The target was a pyruvate/ketoisovalerate oxidoreductase catalytic domain-containing protein.

Target sequence: MDSGRINIQFCGFGGQGIVLLAVLFGTTAVTKAGRYAVQTQSYGSEARGGECQAEVIVSKEIIYSPLADQMDILVAMSQSALDKYLPRLKPEGYLFYDPEYVAEPEHCDIKCFRVPATQIAGDLGVTLAANMVMLGFIQQATGLFSADNMLAIVGENVPEKFIDVNLEAARRGSALAKDAGVRVEV

Starting minibinder: QLNVLVQAPASTTEEELKELKEKYTKELKEYLKESGDDDDGDLIIIPASADDIKEKVKEFFEELKKAQ

Co-folded model of the target and the binder:
């Protein structure tokens, strides 16, 4: 039996809300689906435009090591981040990328899903909500928790004046994955 | 610098969280030494249960701001 462990890496530029994306994913999994989660974050630079990444491990069972060798899922929101972290993605893993900033890698067997998160957030008038679009897409693709459970956690953890746009961004990301039939095997 | 947020269901005891924090601390310090970081990097580990997760998430982000 699979322990239900999923290793996810989120990466992009500072200011794209990468760490918040990862924390909300893990928080939803723990509080709404009874899982264990570990979020690990490291900065290579302190500039707000510098590299930002966060790793999340989600498991049905207690997580005894915070380190992951390879990732099941890579979410890339900048090209430099994709280039740096793609080697850590399992051959059978899944790449989700925002085409606004990331070109699909050449010559790869990896399942790649284009998620126009920045464009969708921009259509809502707030490009900063792109991380919430990506959250919704990954929620639906993994099926680890329901969209309603995700939306409850988003609403509890974003500033009040941005609640409505972040909820709508997450809804649109979830609907996009659902309409496209995107599923990952977790 | 390495920041870790450990999140566990409400059924997880304080003793279990403390043991996980200790195990993670040892493993991650060894990892940081092997990575060749000149300063060994700072390590912050924040354990949370579902009961106090909002407070611990806030603490986690406060620690991230200190690293900037």
């Amino acid at each position: 039996m699979d322990s239900g462990r999923i290793n996810i890496q989120f990466c992009g530029f500072g200011g794209q809300g990468i760490v918040l994306l990862a924390v909300l994913f893990g928080t939803t999994a723990v509080t709404k689906a009874g899982r264990y989660a570990v979020q690990t974050q490291s900065y290579g630079s302190e500039a707000r435009g510098g590299e930002c990444q966060a790793e999340v491990i989600v498991s049905k069972e207690i997580i005894y090591s915070p380190l992951a060798d390879q990732m099941d899922i890579l979410v890339a929101m900048s090209q430099s981040a994709l280039d740096k972290y793609l080697p850590r993605l399992k051959p059978e893993g899944y790449l989700f990328y925002d085409p606004e900033y990331v070109a699909e890698p050449e010559h790869c067997d990896i399942k790649c899903f284009r998620v126009p998160a920045t464009q969708i957030a921009g259509d809502l008038g707030v490009t900063l909500a792109a991380n919430m679009v990506m959250l919704g897409f990954i929620q639906q693709a993994t099926g680890l928790f329901s969209a309603d459970n995700m939306l409850a956690i988003v609403g509890e953890n974003v500033p009040e004046k941005f609640i409505d746009v972040n909820l709508e961004a997450a809804r649109r990301g979830s609907a996009l994955a659902k309409d496209a039939g995107v599923r990952v095997e977790v | 610098q390495l920041n870790v947020l450990v999140q566990a269901p409400a059924s997880t005891t304080e003793e279990e969280l403390k043991e996980l924090k200790e195990k993670y601390t040892k493993e991650l310090k060894e990892y940081l030494k092997e990575s060749g970081d000149d300063d060994d990097g700072d390590l912050i580990i924040i354990p949370a249960s579902a009961d106090d997760i909002k407070e611990k998430v806030k603490e986690f982000f406060e620690e991230l701001k200190k690293a900037q």

All structures and binding effects described here were computed, not measured.

## Candidate 1

Two binder residues changed: Gln1 to Gly, in the first strand, and Leu64 to Val, in the second helix. Gln1 had grazed target Gln41 through Tyr43, while Leu64 lay against target Val19 and Gln41.

Predicted binding was stronger, and this became the working design. Val64 kept both contacts, and Gly1 formed a backbone hydrogen bond with target Tyr43. Flexible glycine may have let the strand pairing extend, though neither substitution was tested alone.

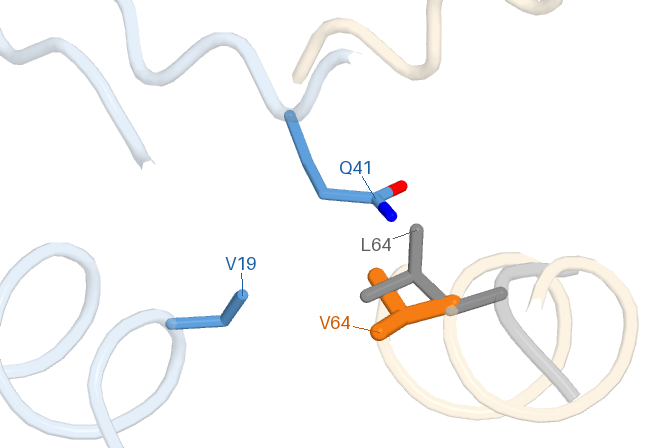
Leu64 to Val beside target Val19 and Gln41, with the old side chain gray, the new one orange and target residues blue. The close-ups each come from a single predicted structure, whose polar contacts are dashed; only those that persist from model to model count as bonds in the text.

## Candidate 2

The substitutions were Gln7 to Ser, Pro9 to Leu, Leu20 to Phe and Lys23 to Ile. Gln7 had hydrogen-bonded to target Thr27 and Gln39, and loop residue Pro9 touched target Gly34 and Tyr36. Leu20 and Lys23, in the first helix, both met target Tyr64.

The candidate was predicted to bind much more weakly. It could not be placed reliably on the target, leaving the cause unclear.

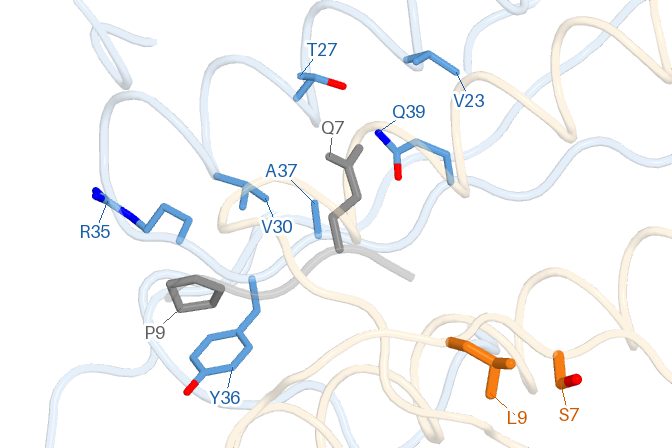
Gln7 to Ser and Pro9 to Leu, overlaid on the working design's pose near target Thr27, Tyr36 and Gln39.

## Candidate 3

Gly1 to Gln reversed an earlier change beside target Tyr43, and Leu28 to Tyr replaced a first-helix side chain resting on target Pro66 and Leu67.

Predicted binding was far weaker. The backbone bond to target Tyr43 disappeared, Tyr28 only brushed target Leu67, and binder Glu27 lost its hydrogen bond to target Ser65. The rigid ring probably fitted this nonpolar patch less well than leucine.

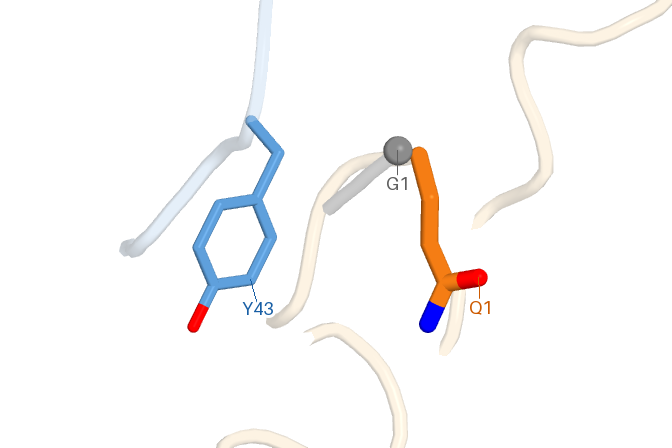
Gly1 to Gln beside target Tyr43.

## Candidate 4

This candidate combined Asn3 to Ser, Val6 to Ile, Gln7 to Phe and Val64 to His. Asn3 and Val64 had contacted target Gln41, Val6 grazed target Ala37 and Val38, and Gln7 bonded to target Thr27 and Gln39.

It was predicted to bind more weakly. Phe7 spread across the target's helix and strand, and His64 hydrogen-bonded to target Gln41, but binder Leu5 and Ala8 lost packing. The bulky Phe7 may have unsettled these strand neighbors.

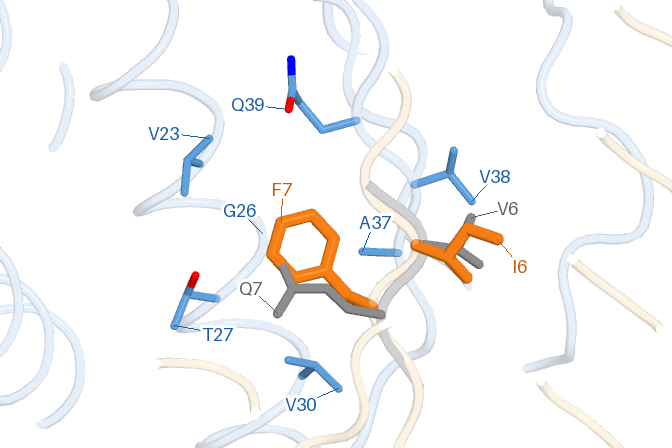
Gln7 to Phe and Val6 to Ile near target Thr27, Val30, Ala37 and Gln39.

## Candidate 5

Leu28 to Tyr, facing target Pro66 and Leu67, returned alongside Phe61 to Tyr. From the second helix, Phe61 had covered target Val19, Leu20 and Val23.

Weaker binding was predicted. Tyr28 again made little contact, and Tyr61 lost target Val23, perhaps because a hydroxyl suits that hydrophobic surface poorly.

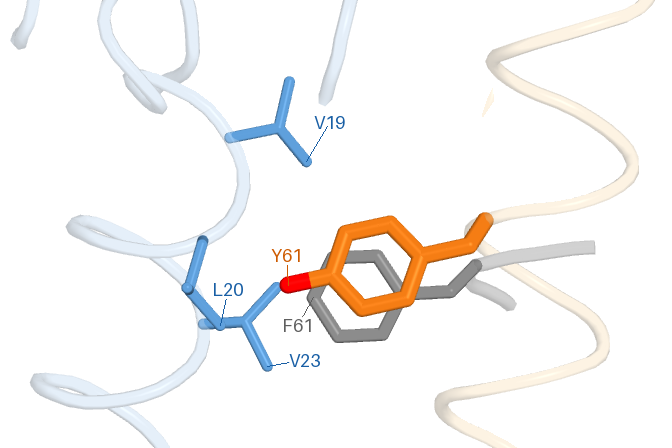
Phe61 to Tyr beside target Val19, Leu20 and Val23.

## Candidate 6

Next came Gly1 to Met, Ala8 to Met, Pro9 to Gln and Ala67 to Val. Gly1 and Ala67 had contacted target Tyr43, while Ala8 and Pro9 lay against target Tyr36.

Predicted binding weakened sharply. Gln9 retained its loop contacts, but Met8 merely skimmed the surface, and neither Met1 nor Val67 touched it consistently. Larger side chains may have been hard to accommodate where small ones had approached closely.

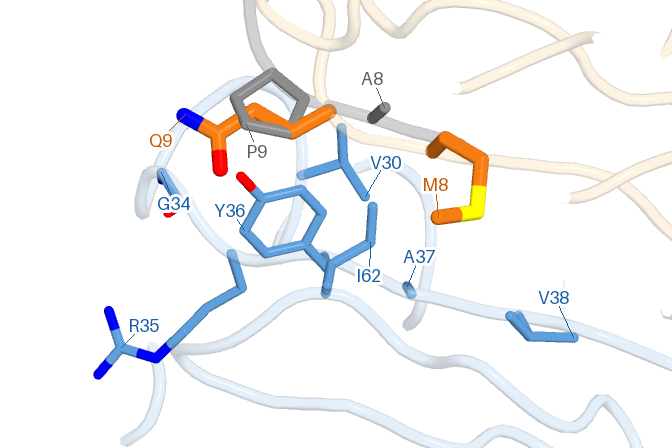
Pro9 to Gln and Ala8 to Met near target Gly34, Arg35 and Tyr36.

## Candidate 7

Asn3 to Gly, Val4 to Ile and Gln7 to Ile altered the strand running along target Ala37 through Gln41. Tyr24 to Gln replaced a first-helix ring spanning target Val38 and Ile63 through Pro66.

This version was predicted to bind far more weakly. Ile4 gained packing, but positions 3 and 7 lost their side-chain hydrogen bonds. Gln24 still bonded to the backbone of target Ile63 while covering less surface, suggesting that the ring's breadth mattered.

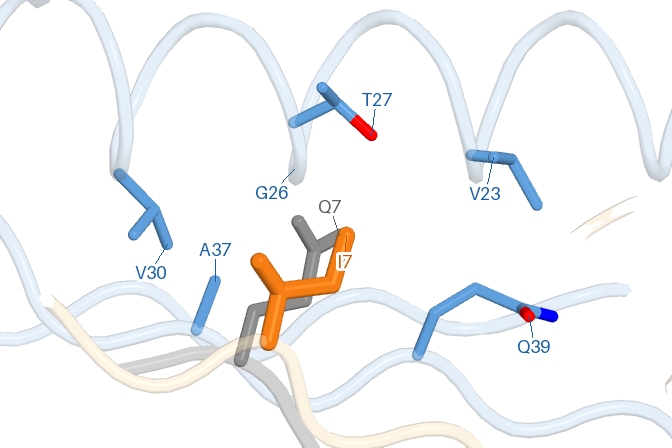
Gln7 to Ile near target Thr27, Val30 and Gln39.

## Candidate 8

The binder received Asn3 to Met, Ala8 to Phe, Tyr31 to His and Val57 to Tyr. The old residues had touched target Gln41, Tyr36, Leu67 and Val23, respectively.

Much weaker binding was predicted. Each position kept that partner, and Tyr57 added a hydrogen bond to target Thr27. However, binder Leu2, Leu5 and Gln7 lost contacts, so the added bulk may have disturbed the strand's fit.

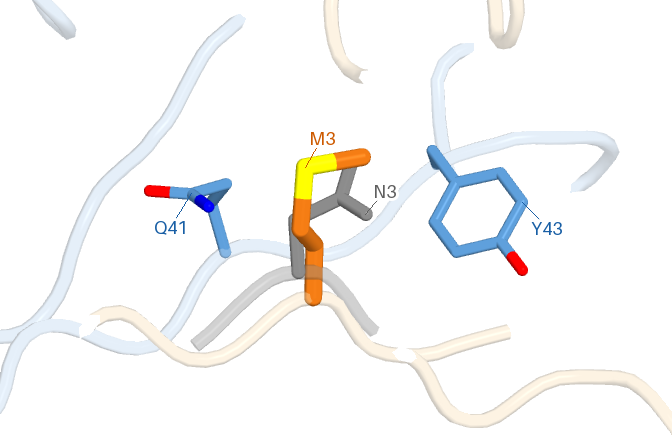
Asn3 to Met beside target Gln41 and Tyr43.

## Candidate 9

Gly1 to Met, Ser11 to Asp, Tyr24 to Phe and Phe61 to Leu came together. Gly1 and Tyr24 had bonded to the target backbone at Tyr43 and Ile63, Phe61 covered the patch around target Leu20, and Ser11 had no lasting contact.

Predicted binding was weaker. Phe24 kept its packing but lacked the hydroxyl needed for the hydrogen bond, while Met1 and Leu61 made only glancing contact. Any of these losses could have contributed.

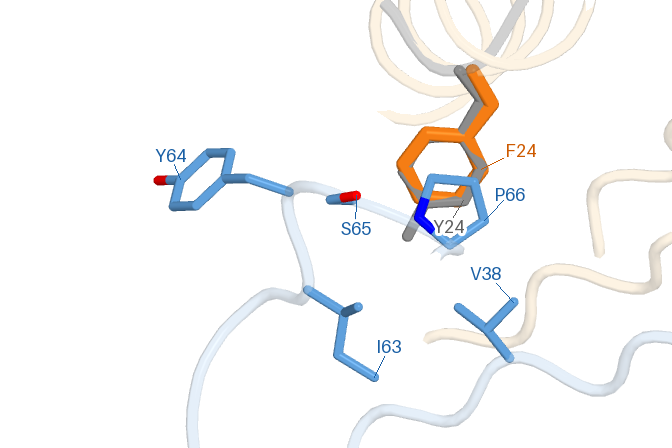
Tyr24 to Phe beside target Val38 and Ile63 through Pro66.

## Candidate 10

Leu5 to Thr changed a strand residue paired with and packed against target Gln39. Glu27 to Asp shortened a helix side chain that reached target Ser65 and Leu67.

The pair made predicted binding much weaker, and no dependable bound structure emerged. Shorter side chains might have fallen short of their partners, but this remained conjecture.

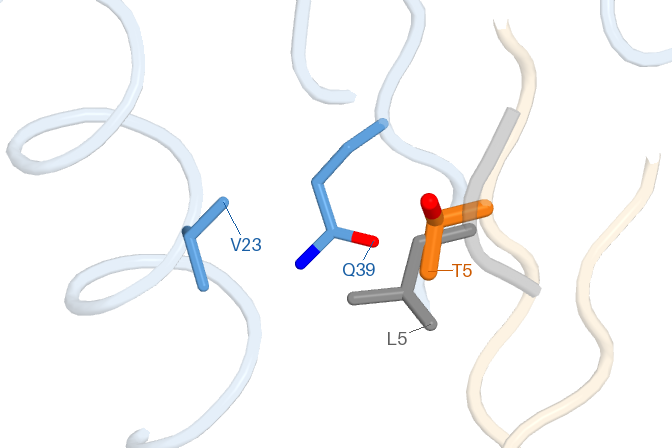
Leu5 to Thr near target Val23 and Gln39.

## Candidate 11

Gly1 to Tyr and Leu2 to Gln changed the strand tip touching target Tyr43 and Ser42. Leu28 to Val and Phe61 to Ser shrank residues on the patches around target Pro66 and Leu20, respectively.

The candidate was predicted to bind much more weakly. Tyr1, Gln2 and Val28 hardly met the target, and Ser61 had no stable contact. Loosening three parts of the interface at once probably explained the drop.

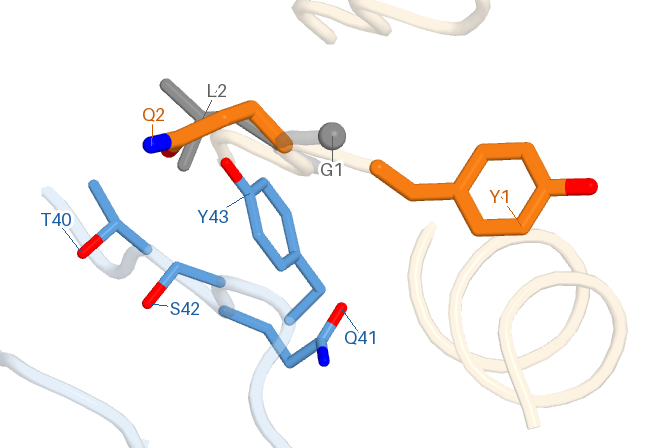
Gly1 to Tyr and Leu2 to Gln along target Thr40 through Tyr43.

## Candidate 12

The substitutions were Ala8 to Phe, Glu27 to Ile, Leu28 to Met and Ala67 to Tyr. The alanines had touched target Tyr36 and Tyr43, while Glu27 and Leu28 covered target Ser65 through Leu67.

Predicted binding was far weaker. All four positions kept their packing partners, but Ile27 could not hydrogen-bond to target Ser65. That loss may have contributed, though the contacts did not clearly explain so large an effect.

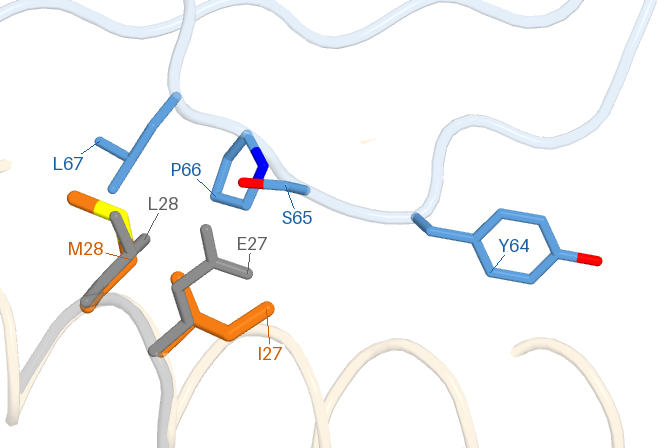
Glu27 to Ile and Leu28 to Met beside target Tyr64 through Leu67.

## Candidate 13

This candidate carried Leu2 to Asn, Pro9 to Leu, Lys23 to Met and Val64 to Tyr. The original residues' target partners included Ser42, Tyr36, Tyr64 and Val19, respectively.

It was predicted to bind far more weakly, and its placement was uncertain. Candidate 2 shared Leu9 and behaved similarly, hinting that proline's rigidity supported the loop, although neither isolated that substitution.

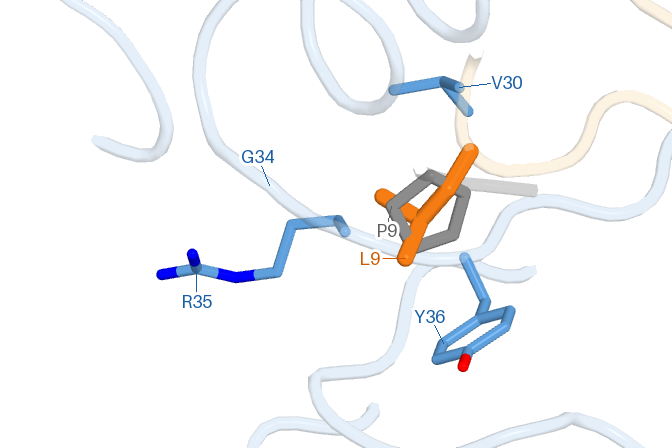
Pro9 to Leu near target Gly34, Arg35 and Tyr36.

## Candidate 14

Leu2 to Lys, beside target Ser42, accompanied Leu20 to Asp, Tyr24 to Phe and Tyr31 to Asn. Those three helix residues had lined the target loop from Ile62 to Leu67.

Predicted binding became much weaker. Lys2 gained a salt bridge to target Glu46, but Asp20 and Asn31 scarcely reached the loop, and Phe24 lacked the bond to target Ile63. One new charge pair apparently could not offset those losses.

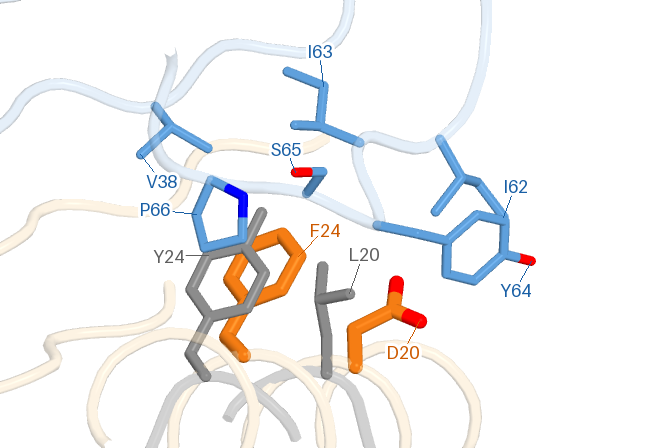
Tyr24 to Phe and Leu20 to Asp near target Ile62 through Pro66.

## Candidate 15

Gly1 to Met and Leu5 to Gln altered residues paired with target Tyr43 and Gln39. Lys23 to Tyr changed a contact with target Tyr64, and Asp37 to Thr a loop residue grazing target Ser45.

Far weaker binding was predicted, with no trustworthy complex to explain it. As in Candidate 10, position 5 had become polar, one possible cause among several.

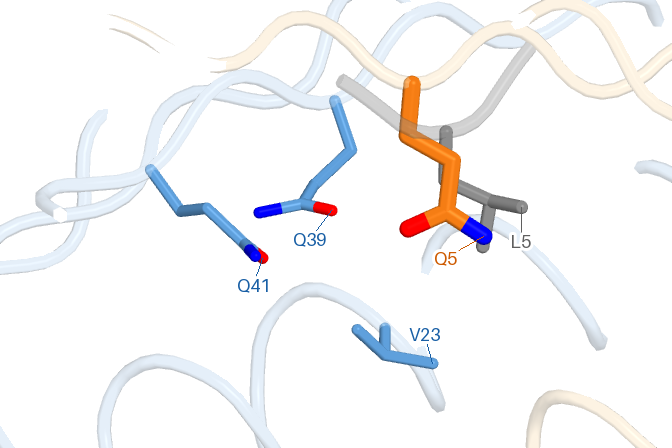
Leu5 to Gln near target Val23, Gln39 and Gln41.

## Candidate 16

Asn3 to Val, Gln7 to Met, Lys23 to Arg and Ser49 to Asn were combined. Asn3 had hydrogen-bonded to target Gln41, and Gln7 to target Thr27 and Gln39. Lys23 lay on target Tyr64, while Ser49 had no regular partner.

The candidate was predicted to bind more tightly and became the working design. Val3 and Met7 gave up side-chain hydrogen bonds but preserved the backbone pairing, with Val3 meeting target Tyr43 and Met7 settling against target Gly26, Val30 and Ala37. Arg23 kept target Tyr64, and Asn49 still made no steady contact. Valine's preference for strands and methionine's flexible, nonpolar chain may have helped, but their effects were not separated from the others.

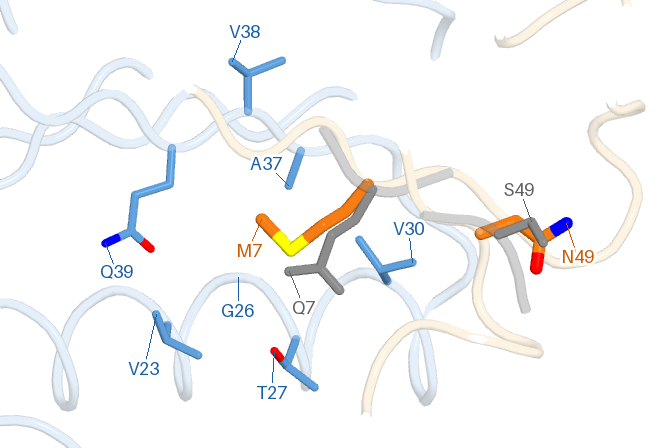
Gln7 to Met and Ser49 to Asn, with target Gly26, Val30 and Ala37.

## What the target favors

Candidate 16 was the best design, predicted to bind much more tightly than the start. It carried Gln1 to Gly, Asn3 to Val, Gln7 to Met, Lys23 to Arg, Ser49 to Asn and Leu64 to Val.

Final sequence: GLVVLVMAPASTTEEELKELKERYTKELKEYLKESGDDDDGDLIIIPANADDIKEKVKEFFEEVKKAQ

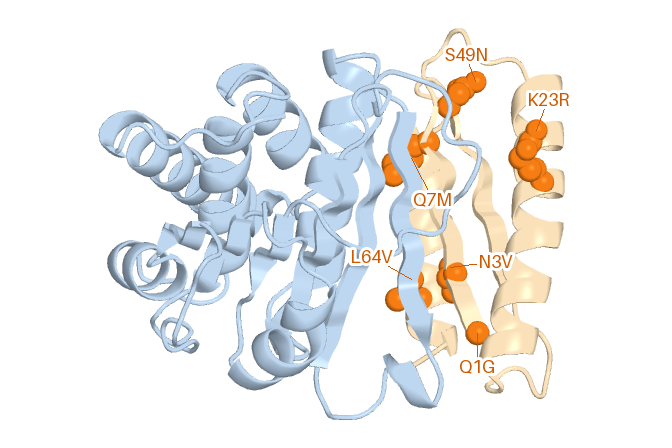
The final complex, with the target pale blue, the binder pale orange and side chains that differ from the start as orange spheres.

The predictions favored a binder strand whose positions 1, 3, 5 and 7 paired with the backbone of target Tyr43, Gln41, Gln39 and Ala37. The best combination placed glycine at the tip, then nonpolar valine, leucine and methionine, followed by small Ala8 and rigid Pro9.

On the target loop from Ile62 to Leu67, they favored packing by binder Leu20, Tyr24, Leu28 and Tyr31, with hydrogen bonds from the Tyr24 hydroxyl and Glu27. On the hydrophobic target patch of Val19, Leu20 and Val23, they favored nonpolar binder Val57, Phe60 and Phe61.

Because substitutions always came in groups, advice on single positions is tentative. The predictions argued against replacing Gly1 or Pro9, enlarging Ala8, making position 5 polar, removing the hydrogen bonds at 24 and 27, or changing the size or polarity of Leu28 and Phe61.